How does a binder cover a patch of β-sheet where greasy side chains lie beside charged ones and exposed backbone? It has to bury the nonpolar surface while leaving the polar groups a partner or access to water. That was the problem facing a nanobody at this site on the UPF0102 protein SAMN04489806_3267, from Actinomycetes.

The target sequence: MQASTSTREFGARGEQLAADYLTGSGYEIVERNWRCPHGEIDIIARRGDTVVFVEVKTRSGIGFGHPFEAVTRDKVRRLRRLVGAWCAQTAPRPRRMRIDVIGILWPPDGEPALEHLKQVG

The starting nanobody: DVQLVESGGGLVQAGGSLRLSCAASGFISRLSITYWGRQAPGKGREWVSGIWHGGGNIAYAKSVKGRFTISRDNAKNTLYLQMNNLKPEDTALYYCARIDYLFNFEEYWGQGTQVTVSS

All structures and outcomes here were computed by a structure prediction model, not measured, and real binding may differ. Numbering runs sequentially along each chain rather than by an antibody scheme. Each trial made one substitution in the binder, and we will compare it with the baseline, the best design up to that point.

## Trial 1: Leu102 to Phe

Changing Leu102 to Phe, in CDR3, made predicted binding much weaker. The leucine had rested against target Leu117, and with phenylalanine the nanobody could not be placed reliably. Both residues are hydrophobic, so the trouble probably lay in the size or shape of the ring.

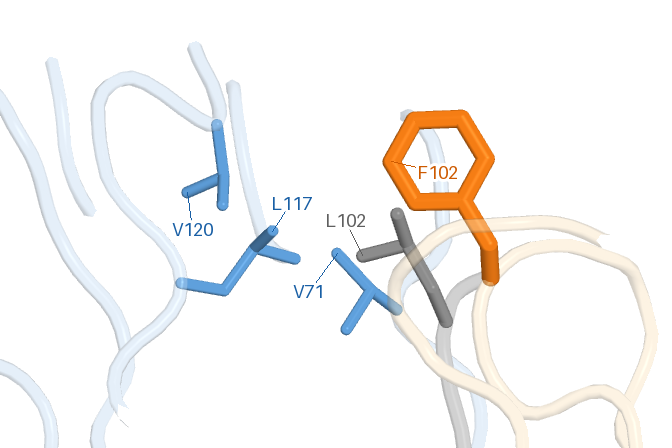
Leu102 to Phe near target Val71, Leu117 and Val120, with the old side chain gray, the new one orange and target residues blue. In every panel, a dashed line is a polar contact in that particular model; the description keeps to bonds found in a majority of the models.

## Trial 2: Gly55 to Pro

Gly55 to Pro, in CDR2, ranked far lower. The glycine had only grazed target Glu115, yet the variant gave no dependable model of the complex. Proline restricts the backbone and lacks an amide hydrogen, and either feature may have upset this loop.

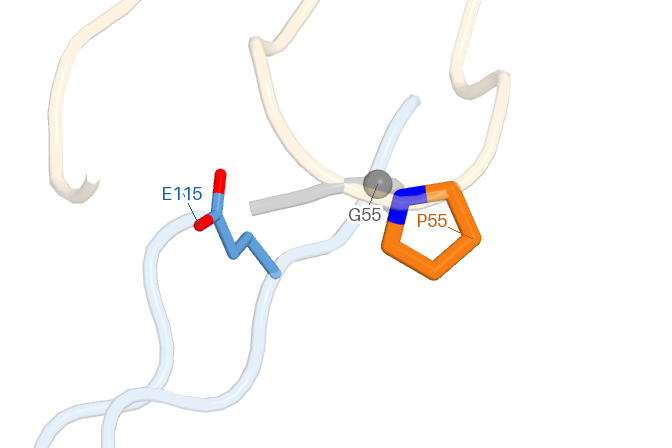
Gly55 to Pro, beside target Glu115.

## Trial 3: Leu31 to Lys

With Leu31 to Lys, in CDR1, predicted affinity fell sharply. Leucine had nestled against target Val101, Glu115 and Leu117, whereas lysine left the binding position uncertain. The nearby glutamate might look inviting for a positive charge, but the two hydrophobic neighbours presumably made that charge costly to bury.

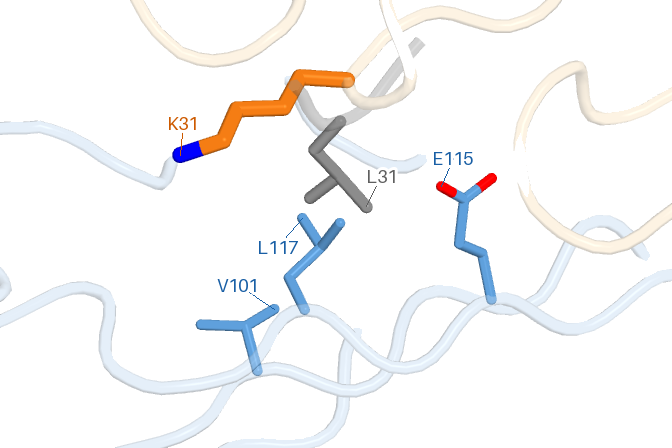
Leu31 to Lys, with target Val101, Glu115 and Leu117.

## Trial 4: Trp52 to Phe

Trp52 to Phe, in CDR2, was predicted to weaken binding. The tryptophan had spanned two target strands, covering Gly103, Ile104, Ala113, Leu114 and Glu115, and had hydrogen-bonded to the backbone of Ala113. No trustworthy arrangement emerged for phenylalanine, which is smaller and has no ring NH. Aromatic character alone seemed insufficient.

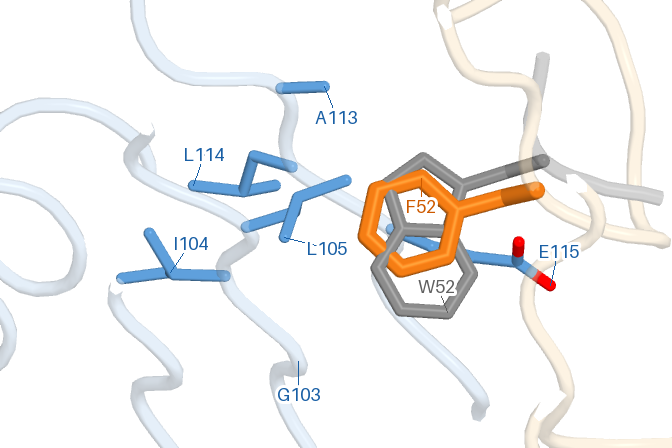
Trp52 to Phe, with target Gly103 through Leu105 and Ala113 through Glu115.

## Trial 5: Phe105 to Gly

When CDR3's Phe105 went to Gly, predicted affinity rose greatly. The ring had leaned on target Glu69, while glycine merely brushed target Arg59, Phe68 and Ala70. Elsewhere, binder Tyr35 gained contact with target Gly61 and Leu105, including a hydrogen bond to the Gly61 backbone, and CDR2 gave up hydrogen bonds to target Glu115 and Pro112.

Why would losing a side chain help? Perhaps a bulky ring against an acidic residue had kept the nanobody from settling well. This variant became the baseline.

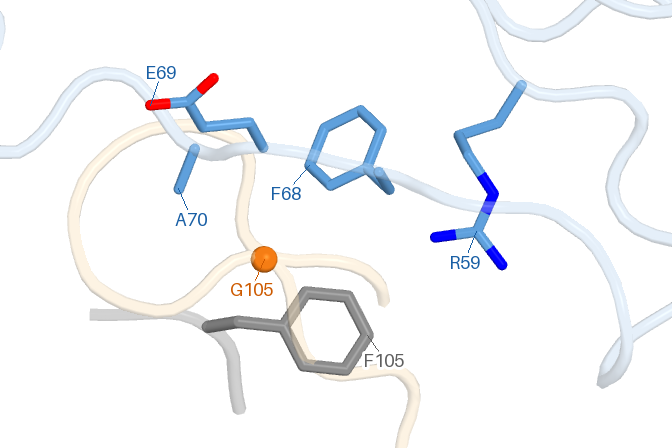
Phe105 to Gly, with target Arg59, Phe68, Glu69 and Ala70.

## Trial 6: Asn57 to Leu

Asn57 to Leu, in CDR2, gave far weaker predicted binding. Asparagine had made hydrogen bonds to target Glu115 and the backbone of target Leu114. Leucine is similar in size, but its side chain can form no such bonds, which may be why the variant found no convincing fit.

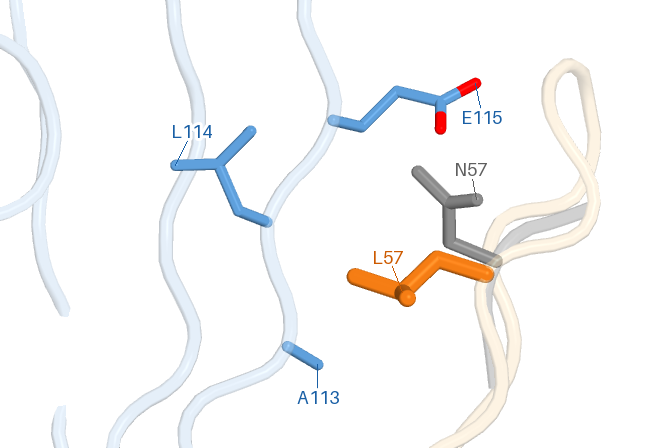
Asn57 to Leu, laid onto the earlier design's pose, with target Ala113, Leu114 and Glu115.

## Trial 7: Ala59 to Met

Also in CDR2, Ala59 to Met ranked lower. Alanine had touched target Ala113. Methionine kept that contact and reached target Leu105 and Pro107, while binder Leu102 picked up target Val101. These gains did not explain the result, and they remind us that extra contact need not improve a design.

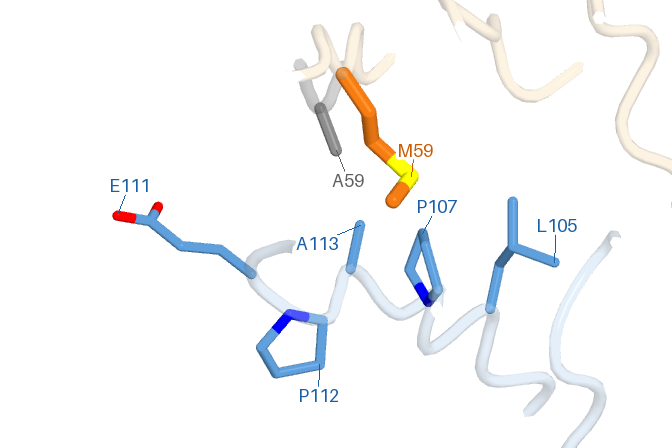
Ala59 to Met, with target Leu105, Pro107 and Glu111 through Ala113.

## Trial 8: Phe103 to Tyr

Phe103 to Tyr, in CDR3, left predicted affinity about level. Phenylalanine had skimmed target Ala70 and Thr72, and tyrosine skimmed Val71 and Thr72 in the same loop. The added hydroxyl apparently found no useful partner, and the baseline stood.

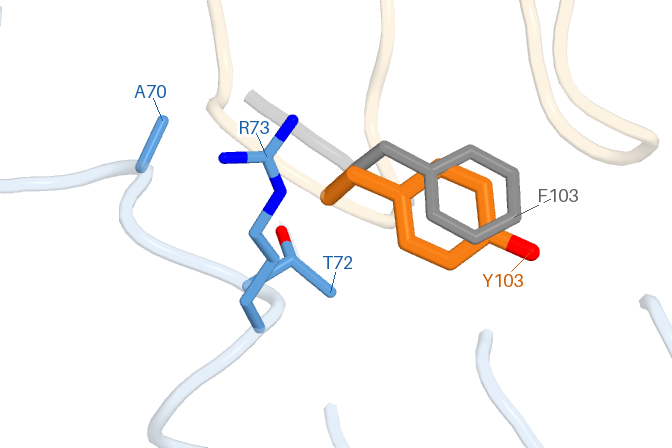
Phe103 to Tyr, with target Ala70, Thr72 and Arg73.

## Trial 9: Phe103 to Met

Phe103 to Met ranked about the same as the baseline. The flexible chain met target Ala70 and Thr72 as lightly as the ring had, suggesting that a ring was not essential here. Binder Arg45 and Trp109 gained contact with target Phe64 without evident benefit, and the substitution was not kept.

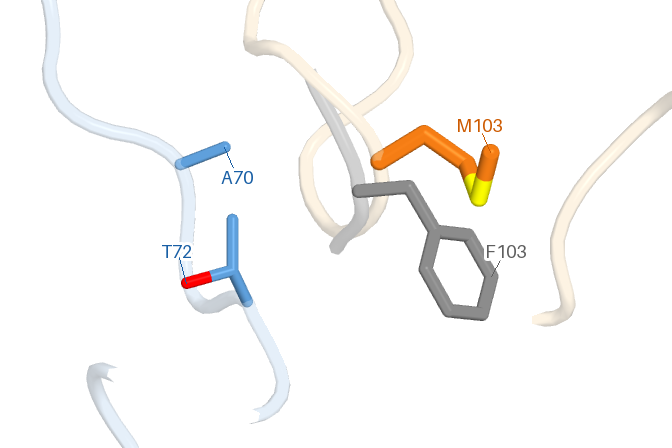
Phe103 to Met, beside target Ala70 and Thr72.

## Trial 10: Tyr101 to Thr

Tyr101 to Thr, in CDR3, was predicted to weaken binding greatly. Tyrosine had lain against target Lys57, Arg59, Phe68, Gly103 and Ile104, with hydrogen bonds to the backbones of Ile104 and Val71. Threonine retained only the Phe68 contact and the backbone-to-backbone bond with Val71. Binder Tyr35 also lost its hold on target Gly61 and Leu105, although binder Lys62 gained contact with target Asp109. The site seemed to need tyrosine's long reach and broad ring.

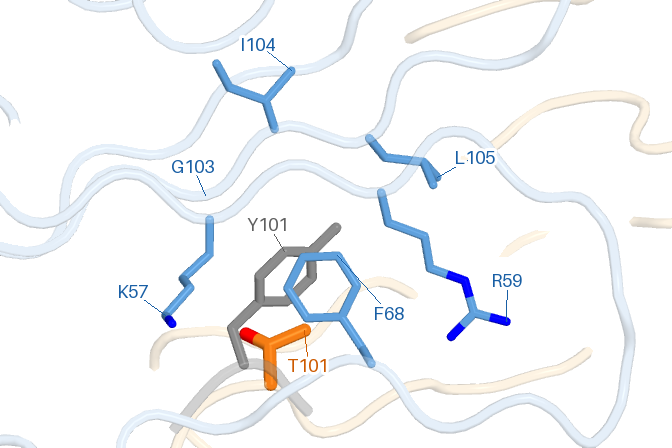
Tyr101 to Thr, with target Lys57, Arg59, Phe68 and Gly103 through Leu105.

## Trial 11: Gly54 to Arg

With Gly54 to Arg, in CDR2, predicted binding hardly changed. Glycine had made glancing contact with target Glu115. Arginine only brushed that residue and target Leu117, forming no salt bridge, and binder Tyr35 slipped off target Leu105. The baseline kept its glycine.

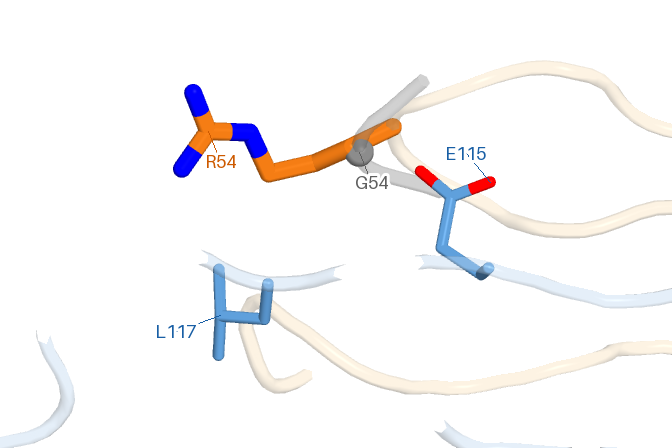
Gly54 to Arg, near target Glu115 and Leu117.

## Trial 12: Trp52 to Ser

Trp52 to Ser made predicted affinity fall steeply. In the baseline, tryptophan still covered target Gly103, Ile104 and Ala113 through Glu115, but with serine the complex could not be modelled with confidence. Taken with the phenylalanine result, this suggested that the full breadth of the indole ring mattered.

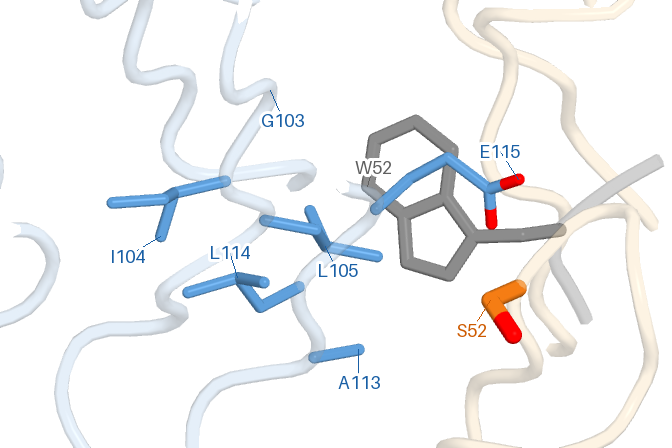
Trp52 to Ser, with target Gly103 through Leu105 and Ala113 through Glu115.

## Trial 13: Gly54 to Ala

Gly54 to Ala ranked alongside the baseline and was not carried forward. Like glycine, alanine scarcely reached target Glu115. Since neither a methyl group nor an arginine made much difference, this position probably lay at the tolerant rim of the interface.

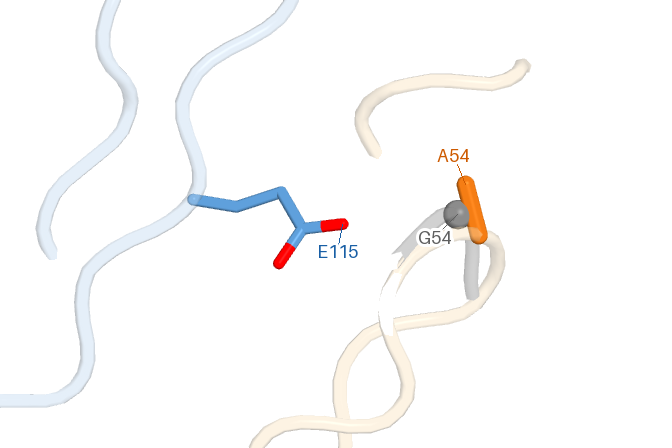
Gly54 to Ala, beside target Glu115.

## Trial 14: Asn104 to Phe

After Asn104 to Phe, in CDR3, predicted affinity held roughly steady. Both side chains only grazed target Ala70, so the ring seemed to have little to bury. CDR2 traded some hydrogen bonds for others around target Pro112 and Glu115, and the baseline remained as it was.

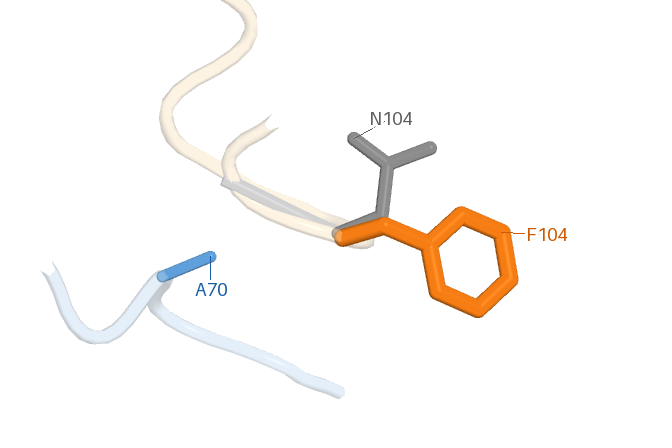
Asn104 to Phe, near target Ala70.

## Trial 15: Glu106 to Gly

Glu106 to Gly, in CDR3, was predicted to strengthen binding. Glutamate had made no lasting contact with the target, and glycine just brushed target Phe68. The gains lay elsewhere: binder Arg45 met target Ile62, binder Leu102 reached target Val101, and binder Phe103 formed a backbone-to-backbone hydrogen bond with target Val71. Binder Tyr101, however, stopped packing against target Ile104.

A second consecutive glycine may have let the loop fit more closely, though removing the charge could also have helped. This became the baseline, carrying Gly105 and Gly106.

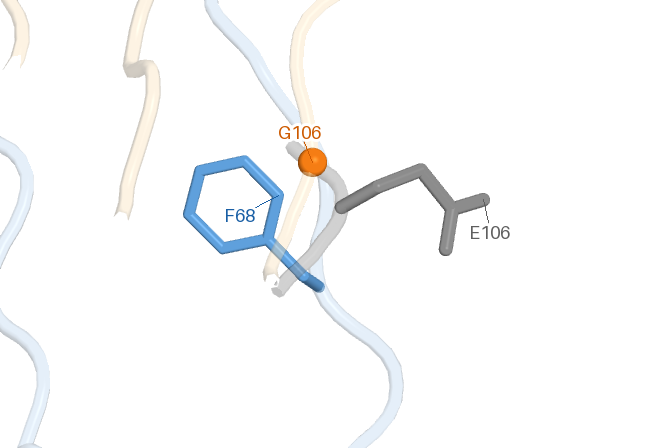
Glu106 to Gly, beside target Phe68.

## Trial 16: Leu102 to Ile

Leu102 to Ile left predicted binding essentially unchanged. Both isomers sat against target Val101 and Leu117. CDR2 gained hydrogen bonds to target Glu115 and Pro112, while binder Phe103 lost contact with target Thr72. Leucine stayed in the baseline, but the position appeared to accept a similar aliphatic residue far more readily than phenylalanine.

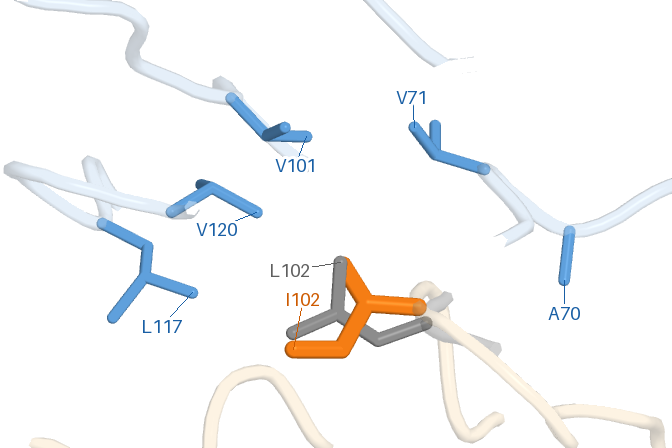
Leu102 to Ile, with target Ala70, Val71, Val101, Leu117 and Val120.

## Trial 17: Gly55 to Ser

Gly55 to Ser, in CDR2, ranked higher. Glycine had hydrogen-bonded to target Glu115 through its backbone, and serine bonded to the same residue, while binder Tyr35 lost its packing against target Gly61. A small hydroxyl is a good partner for a carboxylate, and serine probably supplied one without constraining the loop as proline would. The substitution was kept.

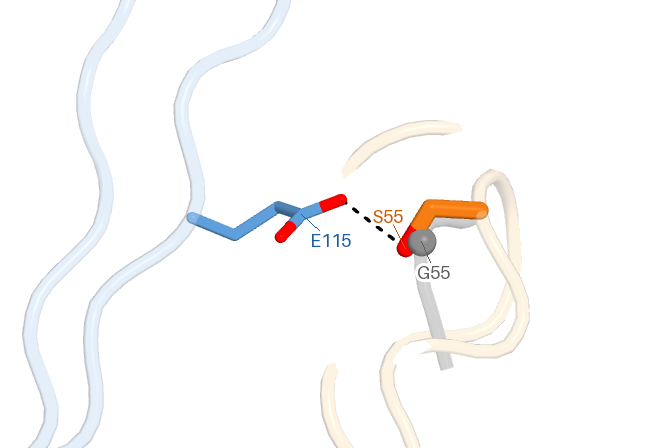
Gly55 to Ser, beside target Glu115.

## What the predictions favored

The best design overall combined Phe105 to Gly, Glu106 to Gly and Gly55 to Ser. It ranked far higher than the start, and its interface was modelled with confidence.

Its sequence: DVQLVESGGGLVQAGGSLRLSCAASGFISRLSITYWGRQAPGKGREWVSGIWHGSGNIAYAKSVKGRFTISRDNAKNTLYLQMNNLKPEDTALYYCARIDYLFNGGEYWGQGTQVTVSS

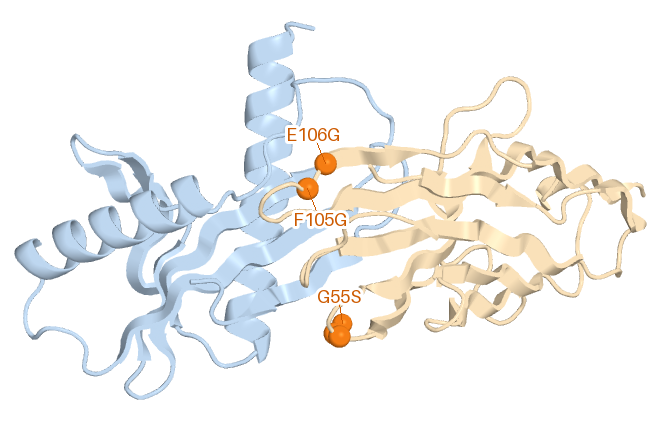
The whole final complex, with the target pale blue, the binder pale orange and the side chains that differ from the start as orange spheres.

So what did this target want from a binder? The predictions favored two large aromatic anchors: Trp52 across the target strands bearing Gly103 and Ala113, and Tyr101 against target Lys57, Phe68 and Gly103. They also favored aliphatic cover for target Val101 and Leu117, from binder Leu31 and from leucine or isoleucine at 102.

Around that core, they favored small polar partners for target Glu115, namely binder Ser55 and Asn57. In CDR3 they preferred glycine at 105 and 106, with the backbones of binder residues 101 and 103 paired to target Val71. Binder positions 54, 103 and 104 tolerated the side chains tried.

The binder changes to avoid, by these predictions, were shrinking either anchor, a lysine at 31, a proline at 55, a nonpolar replacement at 57, and extra bulk at 59 or 102.